# Substitutions in a minibinder against a PRC-barrel domain containing protein

The target is a PRC-barrel domain containing protein.

Target sequence: MAHTQPPIRYAPAVGELVWDRAGKRVGEVMDDQWSRYQLRLPGGGIEWHAAPADIRPATRAEVLAARVAAANAESRRRDGHR

Starting binder: SDRYLRAWFDLYVLGREADRKGELSEEERREFARREEAIFRKHGISEKEFNGFEITAEQREVMRAFKAAVEPYLQ

Co-folded model of the target and the binder:
Amino acid sequence: MAHTQPPIRYAPAVGELVWDRAGKRVGEVMDDQWSRYQLRLPGGGIEWHAAPADIRPATRAEVLAARVAAANAESRRRDGHR
Amino acid sequence: SDRYLRAWFDLYVLGREADRKGELSEEERREFARREEAIFRKHGISEKEFNGFEITAEQREVMRAFKAAVEPYLQ
């Protein structure tokens, strides 16, 4: 008997913004390796791994917040030492 | 730290082996999962600790160098 394929699994491409449920933060997909993704904070800096089961598409609100945080971090870097 | 990078190196090699096999049977997936668990145990780091580890820029450079060094032998 033919089986119904499971729903298309979420498989973000490099560059997509995802929500990491375990890390409770938005990450940009930098690499996809067997069994895990490598994510980075928008705006650069910290990277970490996440299991595919722990990620989902970031919501509009989450993306906005992440972009604001990245812009604020960039401003602090440009301002340098005070 | 050292534990993280050493686990990462073993996991990278394992992952490249899995990628070269293409589509994995259910038995093959379980075998790779067992090998992955053994790597975590070997280095004294849990999967949760590994996945949560924050990778520094220096560690990313070491990872890139490792990939380049081992790639010819993984072909």

All structures and binding effects described here are computed predictions, not measurements.

## Y4K/E26D/N51T

The Y4K/E26D/N51T candidate is predicted to lose affinity relative to the starting design, which remains the incumbent, or best design so far. Binder Y4 in helix 1 and N51 in helix 3 originally pack against and hydrogen-bond with target H49, and N51 also bonds to target R36. Binder E26 makes no lasting contact. The candidate cannot be placed reliably, so disruption around H49 is only an inference.

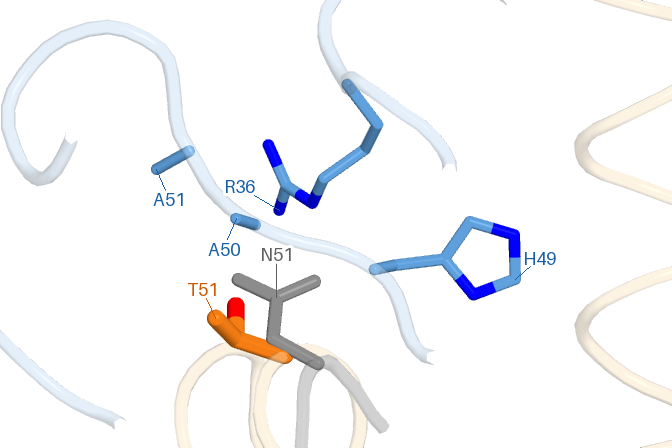
N51T near target R36 and H49, with the old side chain gray, the new one orange and target residues blue. Here and below, any dashes link polar atoms that lie close in one sampled model; some don't hold up in repeat predictions, and the text doesn't count them.

## E47R/F50I

In this model, E47R/F50I appears to leave the binder worse at binding. In helix 3, arginine removes binder E47's salt bridge to target R36, while isoleucine only grazes target H49, where F50 packed against both residues. Binder N51 also loses its hydrogen bonds. New contacts from binder W8 and Y12 evidently do not compensate.

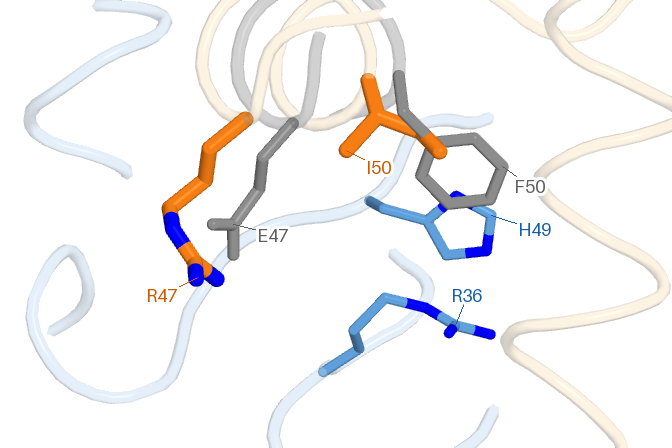
F50I and E47R with target R36 and H49.

## F32V/E54L

The F32V/E54L candidate shows reduced predicted binding. Binder F32 in helix 2 rests against target W34, and the loop residue E54 pairs with target R25 while packing on I46. Valine has less reach and leucine has no charge, so either could matter, but the modelled pose is too uncertain to tell.

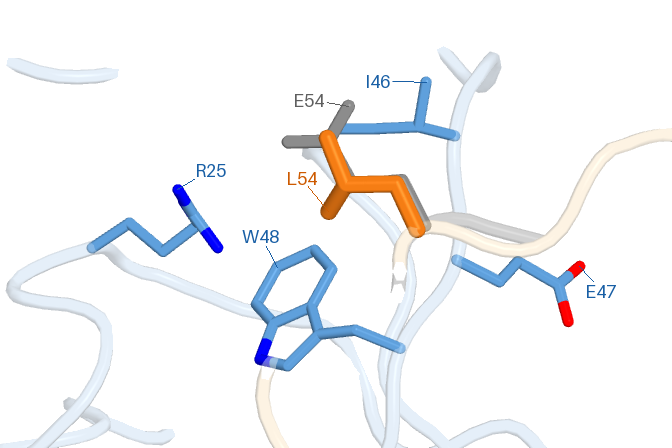
E54L with target R25, I46, E47 and W48.

## W8Y/D19Q/E36D

The W8Y/D19Q/E36D candidate is expected to gain affinity and becomes the incumbent. In helix 1, Y8 packs against target H49, which tryptophan only brushed. Binder Q19 hydrogen-bonds to the side chain and backbone of target D32 and packs on W34; a neutral amide plausibly suits this acidic neighbor better than aspartate does.

In helix 2, the shorter D36 keeps the hydrogen bond to target S35 and the salt bridge to R36 but leaves W34. Binder F40 gains packing on target R36, while Y4 loses its packing on H49. No substitution can be credited alone.

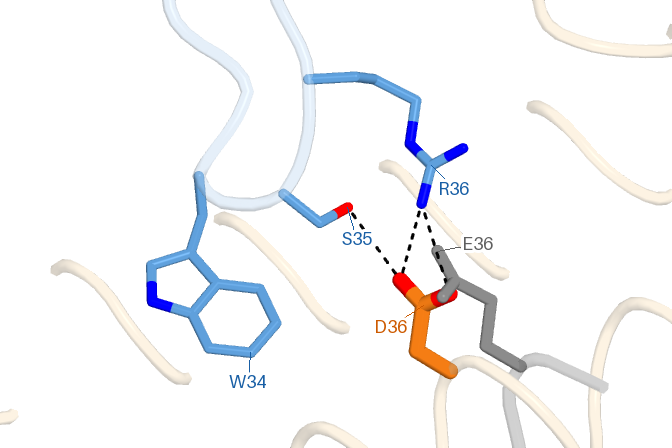
E36D with target W34, S35 and R36.

## R29L/N51A

In this model, R29L/N51A appears to leave the binder much worse at binding than the incumbent. Leucine in helix 2 removes a positive charge near target R9, which might seem helpful. Alanine, however, lacks the amide with which binder N51 can bond to target R36. That is a plausible cause, although no dependable pose emerges.

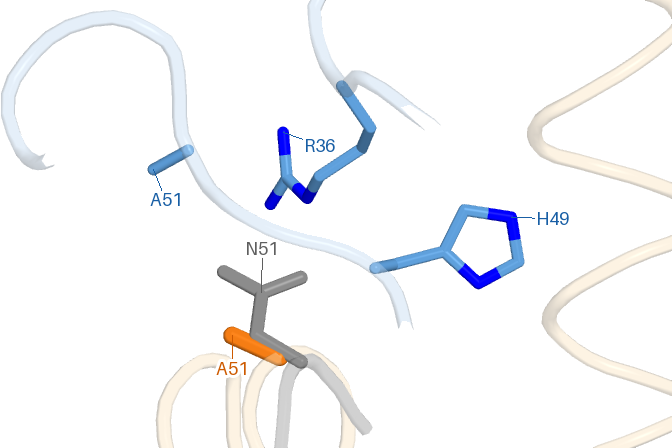
N51A with target R36, H49 and A51.

## D36E/N51D

The D36E/N51D candidate shows weaker predicted binding. Binder E36 keeps the polar contacts of D36. Binder D51 forms a salt bridge with target R36 but loses the backbone hydrogen bond to H49, and binder F40 and F50 both come off R36. An extra charge pair seems a poor exchange for that bond and packing.

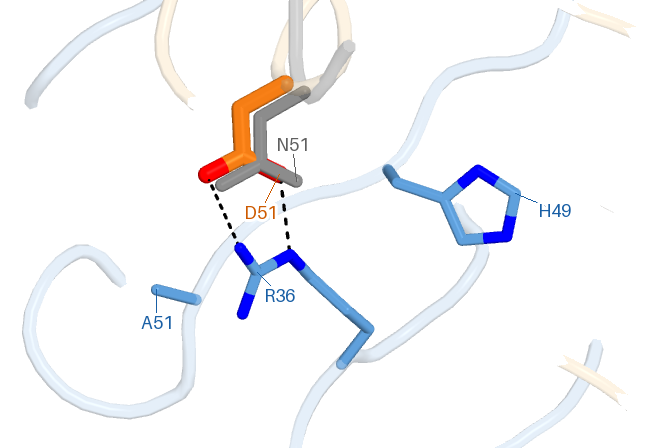
N51D with target R36, H49 and A51.

## A18E/F32L/F53I

The A18E/F32L/F53I candidate is predicted to lose much of its affinity. Binder A18 in helix 1 and F32 both pack on target W34, and neither replacement holds a contact. Binder Q19 also lets go of target D32 and W34, while loop position 53 stays peripheral. A charge and a smaller hydrophobic residue probably make a poorer seat for the tryptophan ring.

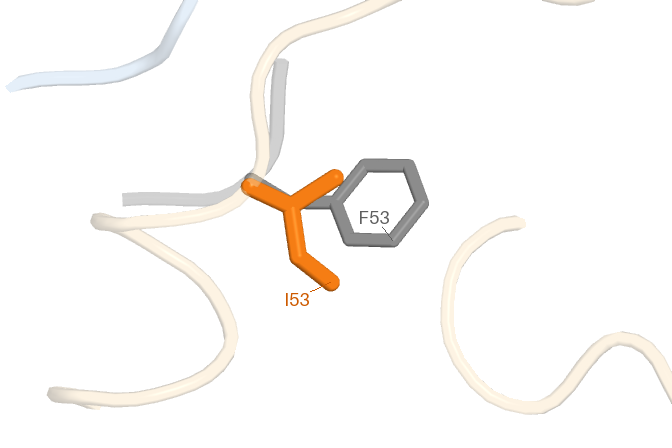
F53I, with no target residue close enough to be drawn.

## Y8L/D36G

In this model, Y8L/D36G appears to leave the binder far worse at binding. Leucine replaces the ring that packs on target H49, and glycine removes the carboxylate that engages target S35 and R36. Glycine may also destabilize helix 2. With the binder's placement unresolved, these explanations remain tentative.

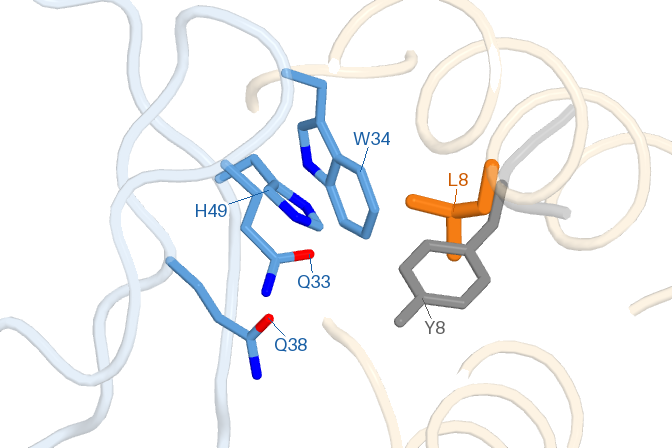
Y8L with target Q33, W34, Q38 and H49.

## R29Q/F40V/R60Y

The R29Q/F40V/R60Y candidate shows sharply reduced predicted binding. Glutamine neutralizes the charge near target R9, but valine shortens the helix 2 side chain that lies against target R36. Tyrosine in helix 4 cannot reproduce R60's salt bridge with target E47. The prediction settles on no trustworthy arrangement, leaving the responsible substitution unknown.

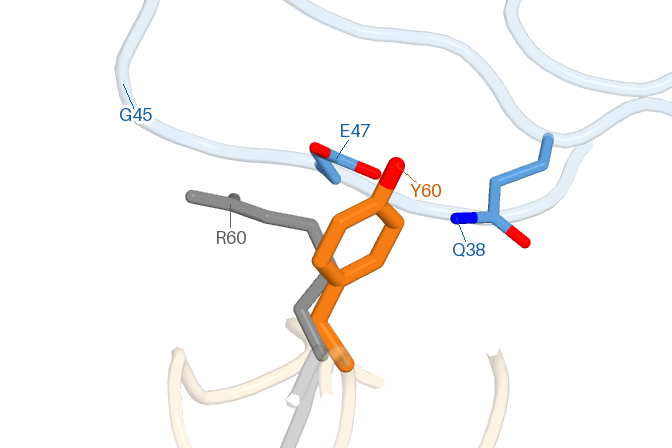
R60Y with target Q38, G45 and E47.

## E47W/E54W

The E47W/E54W candidate is expected to suffer a large loss of affinity. Binder E47 and E54 pair with target R36 and R25, respectively. Tryptophan adds bulk and removes the charge, which probably suits these basic sites poorly, though there is no reliable complex to inspect.

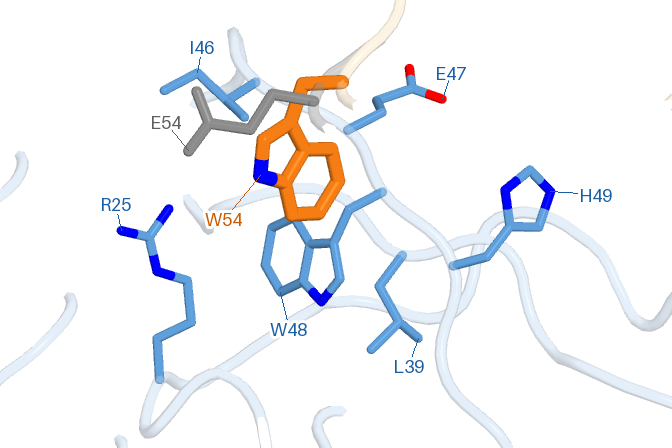
E54W, laid onto the earlier design's pose, with target R25, I46 and W48.

## L24F/R60Y

In this model, L24F/R60Y appears to leave the binder much worse at binding. The binder's loop residue 24 packs on target W34 before and after, but Q19 loses its own packing there. Binder Y60 lies against target Q38 and E47 without the former salt bridge. Crowding at W34 and the missing charge are both possible causes.

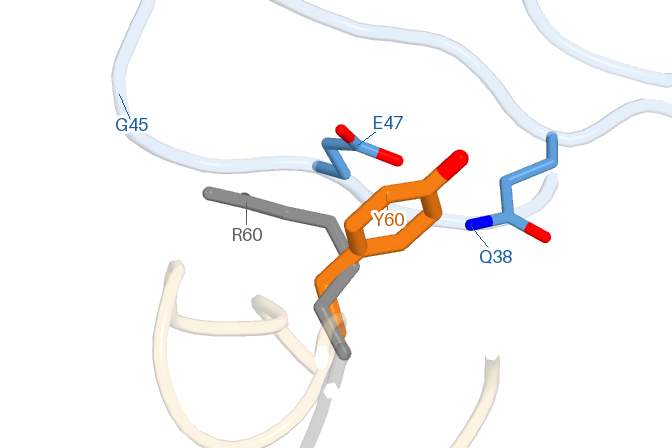
R60Y with target Q38, G45 and E47.

## L24F/N51L/F53M

The L24F/N51L/F53M candidate shows greatly reduced predicted binding. Binder L51 packs against target R36, H49, A50 and A51 but gives up asparagine's hydrogen bonds, and M53 remains marginal. Binder F24 stays on target W34 as Q19 detaches from D32 and W34. Broader hydrophobic contact apparently cannot replace these polar interactions.

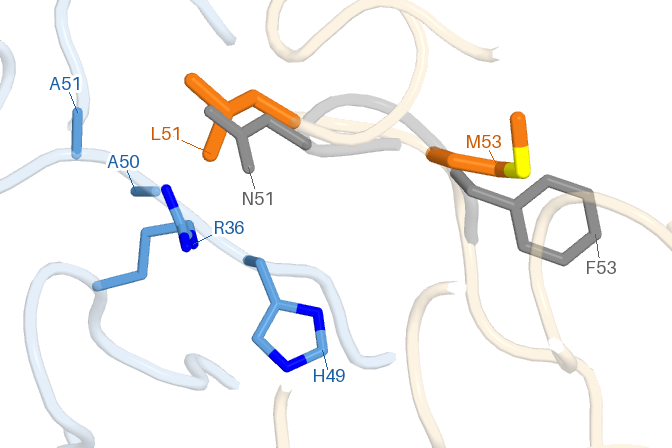
N51L and F53M with target R36, H49, A50 and A51.

## F40A/F50L

The F40A/F50L candidate is predicted to lose substantial affinity. Both binder phenylalanines pack on target R36, and F50 also meets H49. Aromatic faces offer arginine a broad surface that alanine and leucine would struggle to match, but the pose is too doubtful to confirm this reading.

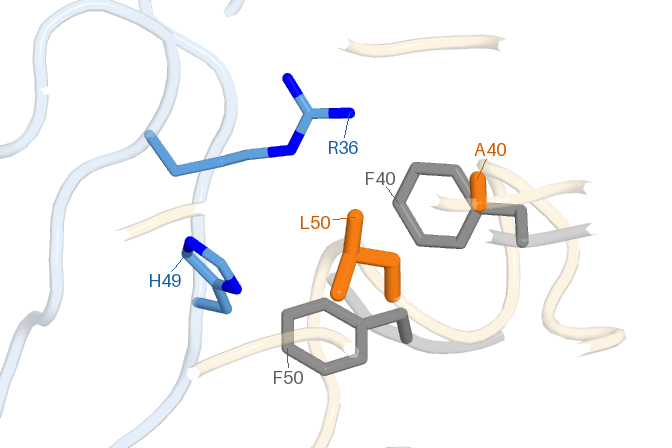
F50L and F40A with target R36 and H49.

## F53T/M63L

In this model, F53T/M63L appears to leave the binder better at binding, and this candidate becomes the incumbent. The substituted residues' own contacts do not explain why: T53, like F53, only skims target E47 and W48, and position 63 in helix 4 has no stable contact either way.

The effect may be indirect. Binder Y8 gains hydrogen bonds to target Q33 and Q38, and binder R16 takes over from K67 in pairing with target D31. Meanwhile, binder Y4 loses its bond to target H49, and I55 leaves W48.

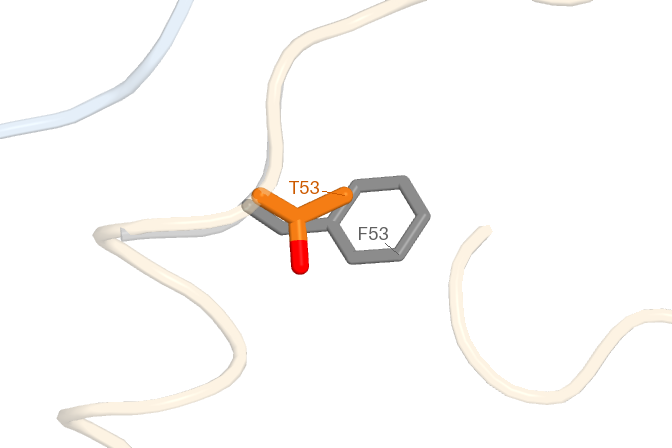
F53T, with no target residue near enough to be drawn.

## Y12E/A33R/I55V

The Y12E/A33R/I55V candidate shows much weaker predicted binding than the new incumbent. In helix 1, E12 trades tyrosine's packing on target Q33 for a hydrogen bond, while binder position 33 remains barely involved. In the loop, V55 holds target E47 but loses Q38. The pose shifts, and binder Y8 and R16 lose their recently gained polar contacts, suggesting that the larger side chains help position the binder.

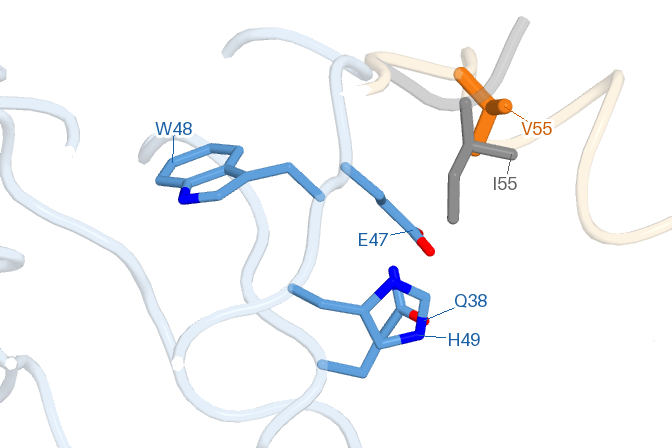
I55V with target Q38, E47, W48 and H49.

## Q19E/I55F

The Q19E/I55F candidate is expected to lose affinity markedly. Binder E19 no longer holds target D32 or W34, consistent with repulsion between acids, and nearby R16 releases target D31 and D32. Binder F55 keeps the backbone bond to target E47 but packs on H49 instead of Q38 and E47.

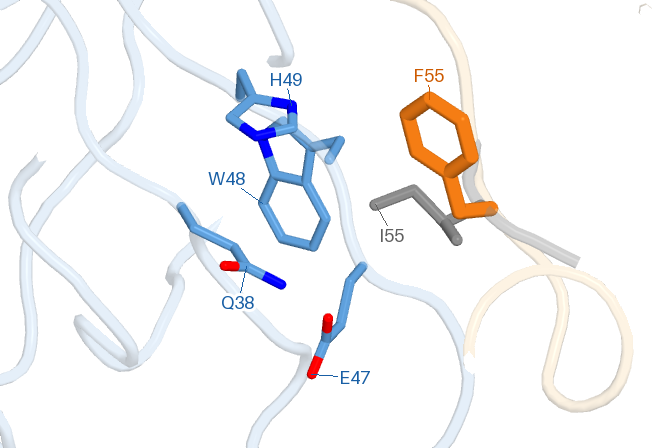
I55F with target Q38, E47, W48 and H49.

## D36G/F40H/E47D

In this model, D36G/F40H/E47D appears to leave the binder far worse at binding. Binder G36 loses target S35 and R36, H40 replaces packing on R36 with a hydrogen bond, and D47 retains its salt bridge. Binder R16 and Q19 also lose polar contacts around target D31 and D32. Renewed contacts from binder Y4 and K67 seem insufficient to compensate.

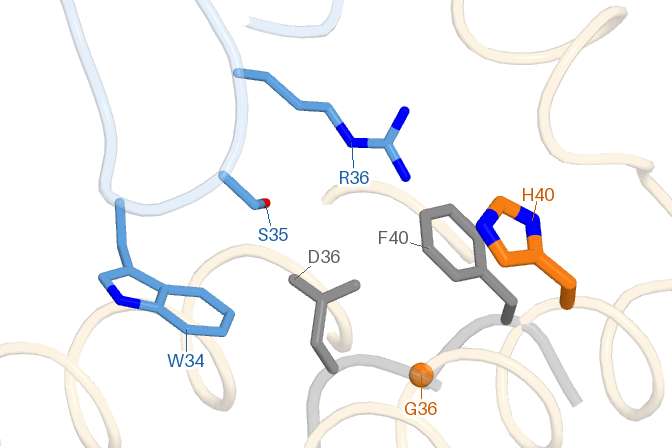
D36G and F40H with target W34, S35 and R36.

## What the target wants from a binder

The best design carries W8Y/D19Q/E36D/F53T/M63L. It is predicted to bind far better than the starting design, with a confidently modelled interface.

Final binder: SDRYLRAYFDLYVLGREAQRKGELSEEERREFARRDEAIFRKHGISEKEFNGTEITAEQREVLRAFKAAVEPYLQ

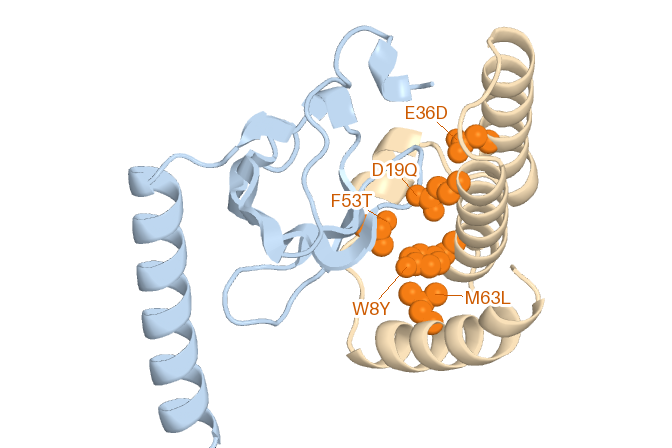
The whole final complex, with the target pale blue, the binder pale orange and side chains that differ from the start as orange spheres.

Because substitutions came in groups, preferences at single positions are inferences. Around target R36, the predictions favor acids at binder positions 36 and 47, phenylalanines at 40 and 50, and asparagine at 51, whose backbone also bonds to target H49. Around target W34, they favor hydrophobic packing from binder A18, L24 and F32. Neutral Q19 and positive R16 complement the target's acidic D31 and D32, while binder Y8 and Y12 cover target Q33, with Y8 also reaching Q38 and H49.

Along the target's 45–49 stretch, the predictions favor isoleucine at binder position 55 and arginine at 60, with binder E54 pairing with target R25. They disfavor acids at binder positions 18 and 19, glycine at 36, replacement of N51, smaller residues in place of the contacting aromatics, and bulky groups in place of charges that pair with the target.